Student: Here is the target, a zinc- or iron-chelating domain-containing protein from Desulfobacterales: MARQTDTRGCDIERPATWKKYNATLCTDCMALCCYLIVEVTTDDLIRLGITDEEEVAFDMKGLVKRLKKEGLITRCNLSKGKFTLATRKKGGCCFLDAHNRCSVYEDRPEVCRMHPTRLSPRLGYCPWSPAR

And here is the starting design, a 94-residue minibinder: SQEEQDEEDLDELLELLDALIENDNPMMYVPMLAAVIIRKSRRMIRRFGLSRQLRRIIRRMKRFLQRRLRKEEDEHDKRRLRRFIRQADRLLSQ

Folding the sequences together gives this model.
């Protein structure tokens, strides 16, 4: 139900509408950036605590099989060490909880940490929208 | 007015093009930006035809996507880039 025309929220498809970032914005956000496809590295997976250096070094194929079974990734490119995070049935990153909060925020992937100060279509701005 | 809306639409496309080209965007953002530029361009072509300015915007996006494709090694991402390049070509053939 769109009673409001986004006068206070951002349009993710229009970076010119995005809000100047500060860390407090994430505490009350719809997490629209988490609805994009997120590609992560083995270092990210280790930081998240879902794998370790030994599994990566000696059983990468077993790791991939396990992560797909657990619903954490959908694809990987082993030659580049990159993994595509799975999404929920209703959309959005598999780490989003029922309230659209990132359940792993403090350990989130590097691309999510770099966003939006070092990685954004409009550096320093993010597609913030108030949570409801 | 109609003239103000047309200029606003072109300015929006230029901002999107700059966002796509001028930043070091990962494949997380490149497909989204390309898709938006294509969708808005298609709408403008239906309303006003393929103007010289709009053609230049689409050509610049296509050129960027081609450069990105040459550097890309992931086959999935390469297929996505080729799809956008093909869509840009279809717009330019209007």

Where do they meet?

Tutor: Mostly on the target's loops. Binder helices 1 and 2 cover a largely nonpolar patch formed by target P15, W18, L36, L119 and P121, flanked by E13 and R14. Binder helix 4 and the preceding loop face target E39, R75 and K80. All the structures and binding effects we discuss are computed, not measured.

Student: With the starting design as the template, what does R39N+D74N do? Binder R39 forms a salt bridge with target E13, while binder D74 sits near the like charge of target E39.

Tutor: The variant ranks lower. It has no reliable predicted pose, so its contacts cannot be read. Losing the salt bridge may outweigh any relief from repulsion, but either mutation could be responsible.

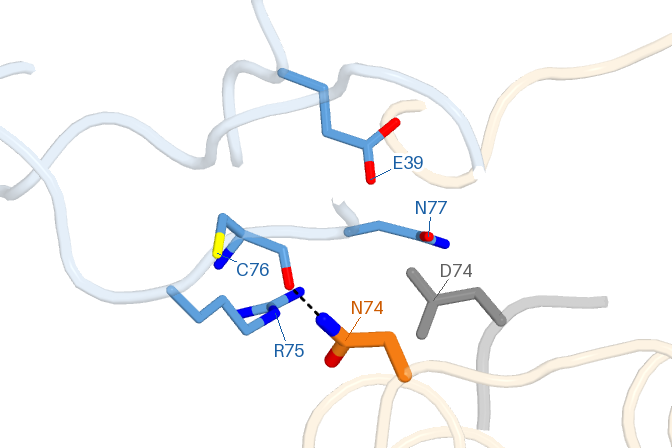
D74N beside target E39, R75 and N77, with the old side chain gray, the new one orange and target residues blue. Dashes in these pictures mark polar contacts in a single prediction; some don't hold up in repeat predictions, and the text doesn't count them.

Student: What about Y29Q+R80Y? In helix 2, binder Y29 lies against target W18, L36, H115, L119 and P121 and hydrogen-bonds to H115. Binder R80, in helix 4, only grazes target I37.

Tutor: The predicted effect is negative, and the binder's placement becomes uncertain. Glutamine can hydrogen-bond but lacks tyrosine's broad ring, which probably matters on this patch. R80Y may contribute too.

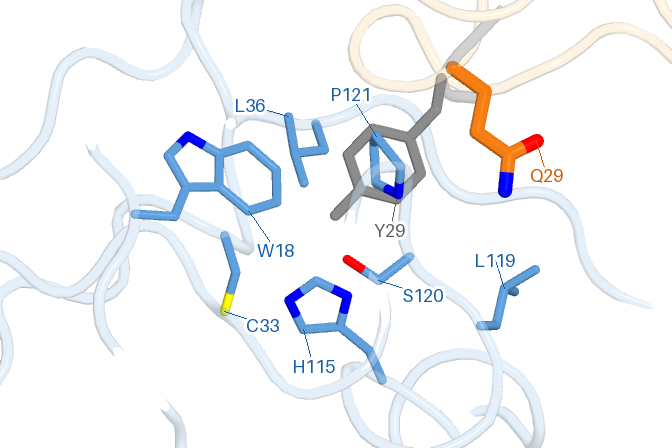
Y29Q among target W18, L36, H115, L119 and P121.

Student: And E73D+H76F? Binder loop residue E73 rests against target K80, and binder H76 touches and hydrogen-bonds to target R75.

Tutor: This variant ranks higher and becomes the template. D73 keeps the contact with target K80 and adds a hydrogen bond to target N77. F76 gives up the hydrogen bond but still lies against target R75. The shorter acid may fit the loop better, and a phenyl ring can pair well with arginine, though neither mutation can be credited alone.

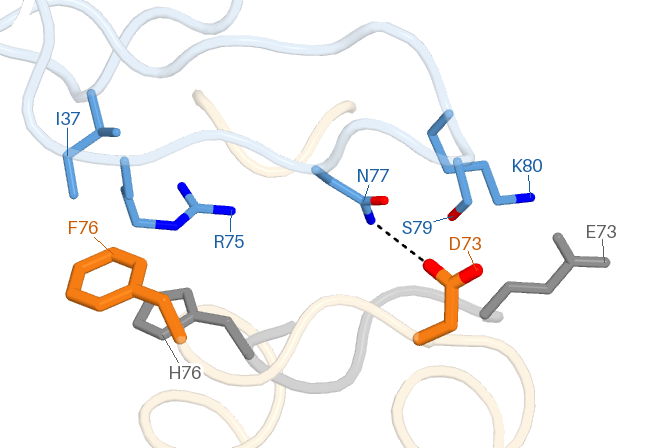
E73D+H76F with target I37, R75, N77 and K80.

Student: How does A19V+D74S fare? Binder A19, in helix 1, touches target P121. In this template, binder D74 has a salt bridge to target R75, while still near target E39.

Tutor: It is predicted to be severely damaging, and no dependable pose emerges. Serine cannot keep that salt bridge, and valine, which branches close to the backbone, may sit poorly in the helix.

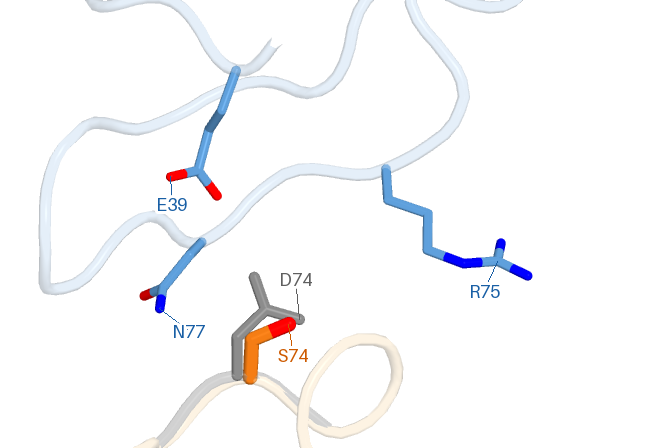
D74S near target E39, R75 and N77.

Student: Take P26Q+F76H. Binder P26, in a loop, contacts target L119, and binder F76 leans on target R75.

Tutor: That pair is computed to be unfavorable, with the docking left unresolved. Proline may hold the loop before helix 2 in shape, and restoring histidine undoes part of the earlier gain's pair of mutations.

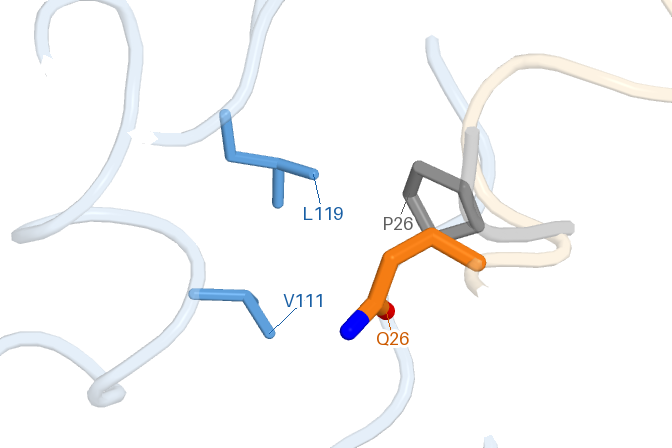
P26Q beside target V111 and L119.

Student: What happens with N23S+L33G? Both binder residues touch target P121, and N23 also hydrogen-bonds to its backbone.

Tutor: The variant ranks far lower and cannot be placed with confidence. Serine may be too short for that hydrogen bond, while glycine removes a nonpolar side chain and could loosen helix 2.

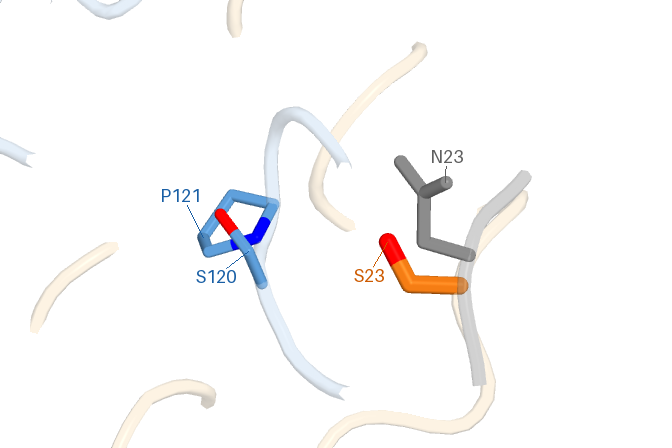
N23S near target S120 and P121, with the variant laid onto the earlier design's pose.

Student: And E8A+N25D? Binder E8 has no lasting target contact, and binder N25 just brushes target S120 and P121.

Tutor: It is predicted to be tolerated, ranking about the same, so the template stays. D25 gains a salt bridge to target K82 but approaches the negative charge of target E39, and these effects may cancel. Binder N23 and Y29 add hydrogen bonds to the target backbone, while Y29 trades contact with target W18 for S120.

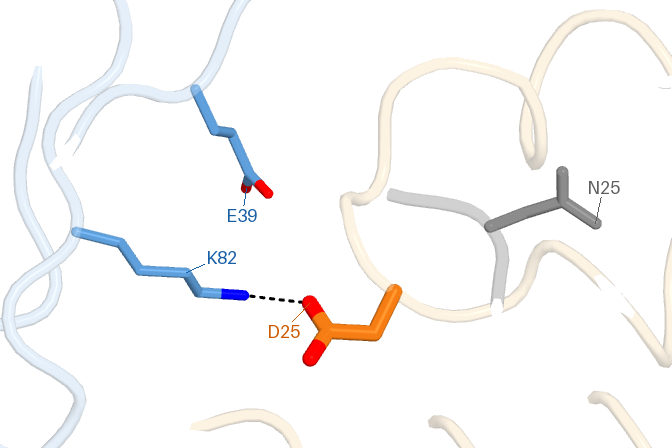
N25D near target E39 and K82, with the old binder laid onto the new pose.

Student: What of Y29V+M32W? Binder Y29 contacts target W18, L36, H115 and P121, and its helix neighbor M32 touches target L36.

Tutor: The predicted effect is strongly negative, without a trustworthy pose. Valine has neither the ring nor the hydroxyl that reaches target H115, and tryptophan may be too bulky at position 32.

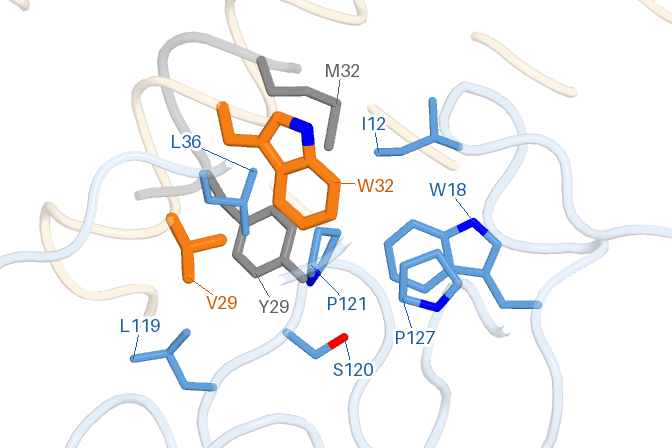
Y29V+M32W among target I12, W18, L36, L119 and P121.

Student: How about L33M+F76D? Binder L33 sits against target P121, and binder F76 against target R75.

Tutor: It ranks lower, and its binding mode is unclear. Aspartate might seem a natural partner for arginine, but a ring's flat surface may be more useful here. The more flexible methionine could also carry a cost.

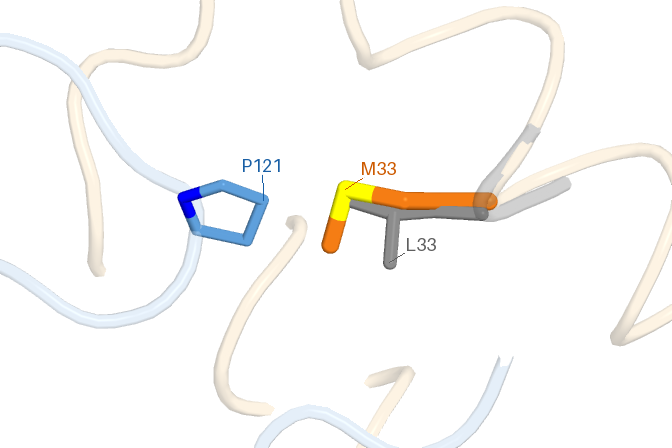
L33M beside target P121.

Student: What does A19V+R80M give? Binder A19 touches target P121, while binder R80 hardly reaches target I37.

Tutor: It is computed to be unfavorable, again with no settled pose. Both variants containing A19V lose ground, which casts suspicion on valine, although each carries another mutation.

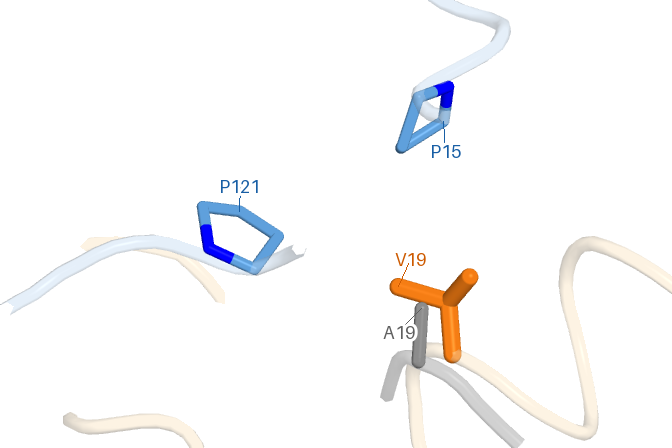
A19V with target P15 and P121.

Student: Consider D74T+D77R. Both binder aspartates lie near target E39, and D74 also pairs with target R75.

Tutor: That variant ranks far lower. No reliable pose shows whether the arginine reaches target E39. Every replacement of binder D74 so far accompanies a loss, suggesting that this aspartate is worth its awkward neighbor.

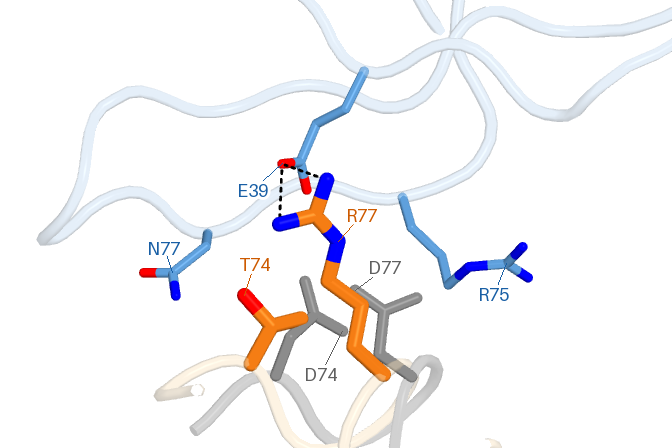
D74T+D77R near target E39, R75 and N77.

Student: And K40M+D77L? Binder K40, in helix 2, has no consistent target partner, and binder D77 faces the like charge of target E39.

Tutor: The pair is predicted to be damaging, and the complex is poorly defined. Removing that repulsion is apparently not enough in this combination, but the contacts do not explain the loss.

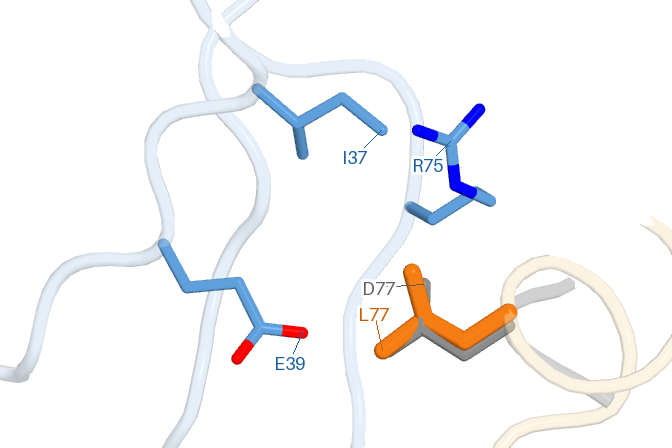
D77L beside target I37, E39 and R75.

Student: What about A19K+D73R? Binder A19 contacts target P121, while binder D73 hydrogen-bonds to target N77 and touches K80 there.

Tutor: It is computed to be highly unfavorable, with no convincing placement. Lysine would bring a charge onto a nonpolar patch, and arginine would put a positive charge beside target K80. Either could hurt.

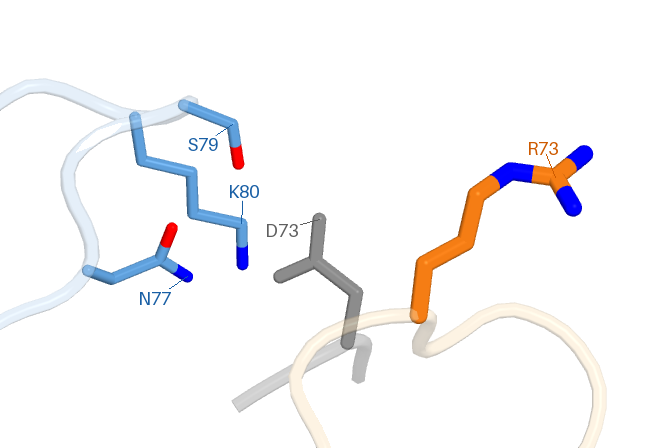
D73R near target N77, S79 and K80.

Student: How does A19L+D77W do? Again, binder A19 touches target P121, and binder D77 sits near target E39.

Tutor: It ranks far higher and becomes the template. L19 spans target P15, W18, P121 and R122. W77 lies against target I37 and E39 and hydrogen-bonds to E39. Leucine probably fills space that alanine leaves open, reaching farther than valine without lysine's charge. Tryptophan removes a repulsion and offers a hydrogen bond donor, which leucine at 77 lacks. Their shares of the gain cannot be separated.

Elsewhere, binder E15 and L16 gain contacts with target P15 and E13, respectively, and binder Y29 hydrogen-bonds to the backbone of target L119. Contacts from binder Y29 to target W18 and binder D73 to target K80 drop out.

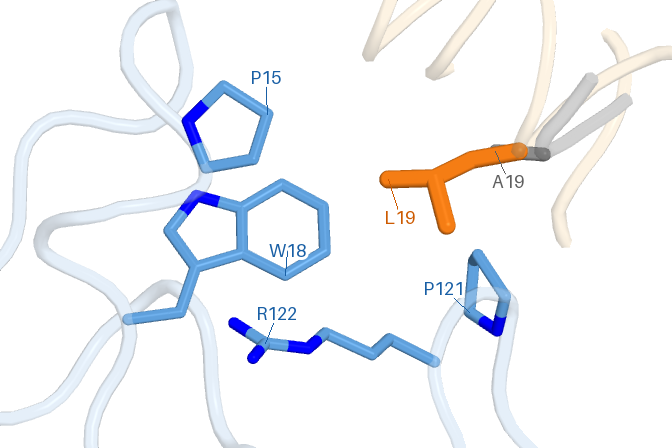
A19L among target P15, W18, P121 and R122.

Student: What follows from E15Q+M32F? Binder E15 touches target P15, and binder M32 now reaches target I12, L36 and W128.

Tutor: The predicted effect is strongly negative. Q15 merely skims target A16. F32 keeps target I12 and L36 and exchanges W128 for W18 and P121, while binder R80 loses its contact with target I37. The rigid ring may shift the binder where flexible methionine adapts.

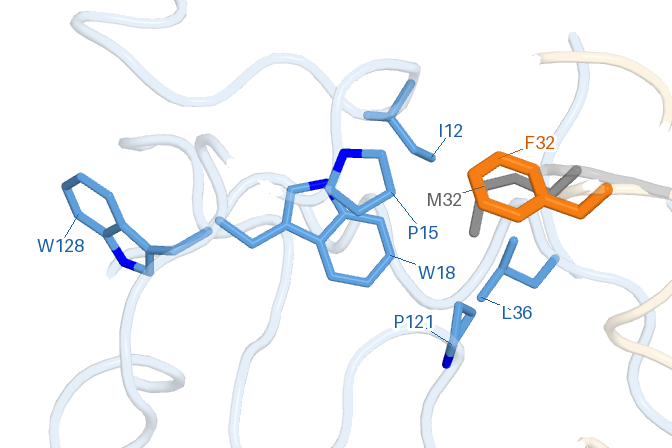
M32F among target I12, P15, W18, L36, P121 and W128.

Student: And E8Q+M32F? Binder E8 has no regular target contact, and binder M32 has those same partners.

Tutor: This one ranks lower. Q8 stays uninvolved, F32 again meets target I12, W18, L36 and P121, and binder V36 loses target I12. Phenylalanine is the likely culprit, since both variants share it. Reaching new neighbors need not mean fitting better.

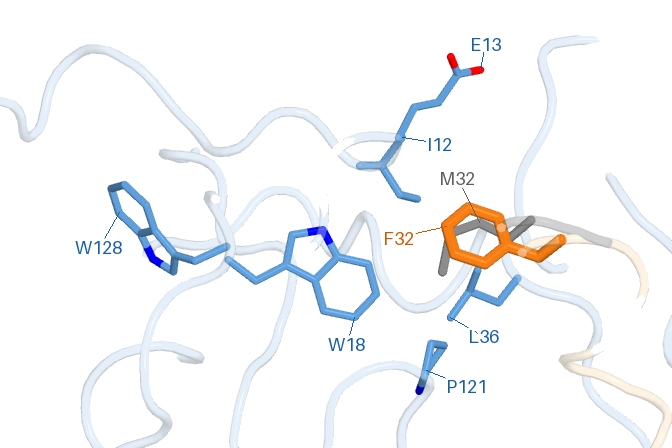
M32F with target I12, E13, W18, L36, P121 and W128.

Student: What about E12D+E15Q, both in helix 1? Binder E12 lies against target R14 and forms a salt bridge with it, and binder E15 touches target P15.

Tutor: It is predicted to be advantageous and becomes the template. D12 and Q15 preserve those interactions, while binder M32 loses target W128, so the contacts offer no clear explanation. E15Q appears in both a large loss and a gain, a warning against judging one mutation by a pair.

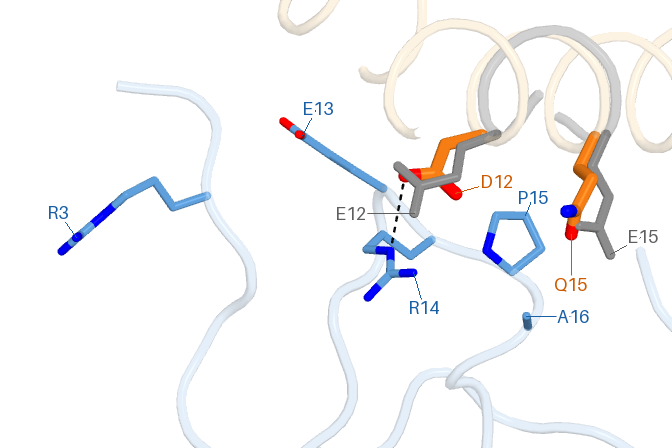
E12D+E15Q near target E13, R14, P15 and A16.

Student: And D9V+R80F? Binder D9 has no stable target contact, while binder R80 rests on target I37.

Tutor: The variant is computed to be unfavorable. V9 finds no partner, F80 still touches target I37, and binder V36 loses target I12. The ring gains no new neighbor, and replacing charges with nonpolar groups may suit these positions poorly.

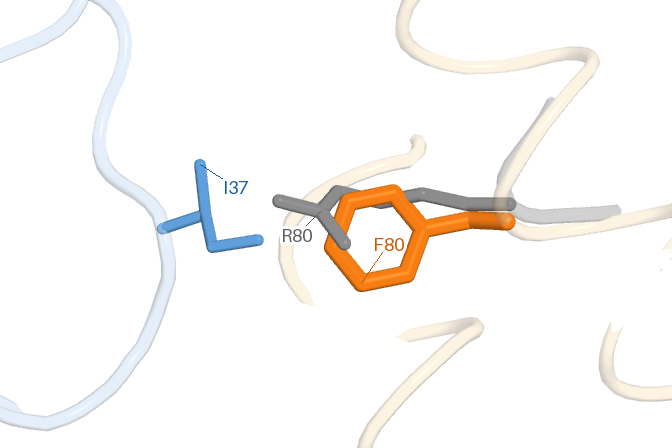
R80F beside target I37.

Student: Which design comes out best overall?

Tutor: The one carrying E12D+E15Q+A19L+E73D+H76F+D77W. It ranks far higher than the start, and its interface is predicted with confidence. Its sequence is: SQEEQDEEDLDDLLQLLDLLIENDNPMMYVPMLAAVIIRKSRRMIRRFGLSRQLRRIIRRMKRFLQRRLRKEDDEFWKRRLRRFIRQADRLLSQ

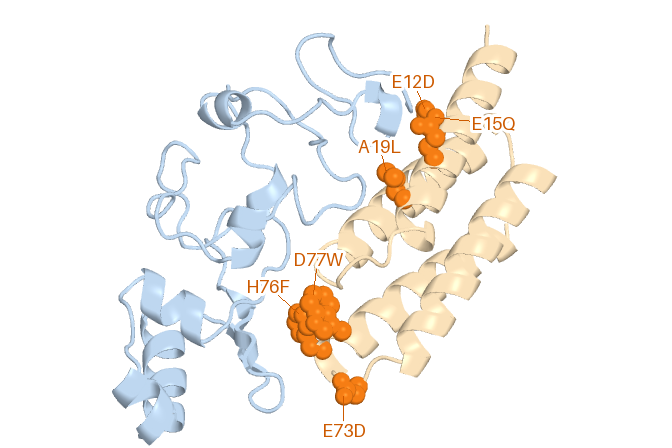
The whole final complex, with the target pale blue, the binder pale orange and side chains that differ from the start as orange spheres.

Student: So what does this target want from a binder?

Tutor: The predictions favor nonpolar coverage of target P15, W18, L36, L119 and P121. On the binder, that means leucine at 19, flexible methionine at 32, and tyrosine at 29, which also hydrogen-bonds to target H115. Binder P26 and L33 extend that surface, and N23 hydrogen-bonds to the backbone of target P121.

On helix 4, they favor aromatic rings: binder F76 against target I37 and R75, and binder W77 against target I37 and E39, donating a hydrogen bond to the latter. Around the edges, the best model pairs opposite charges. Binder D12, D73 and D74 meet target R14, K80 and R75, respectively, while binder R39, K40 and R43 surround target E13.

The predictions disfavor replacing binder Y29, D74 or R80, putting an aromatic ring at 32, and using valine or lysine at 19. All of this rests on paired mutations, so the patterns that recur deserve the most weight.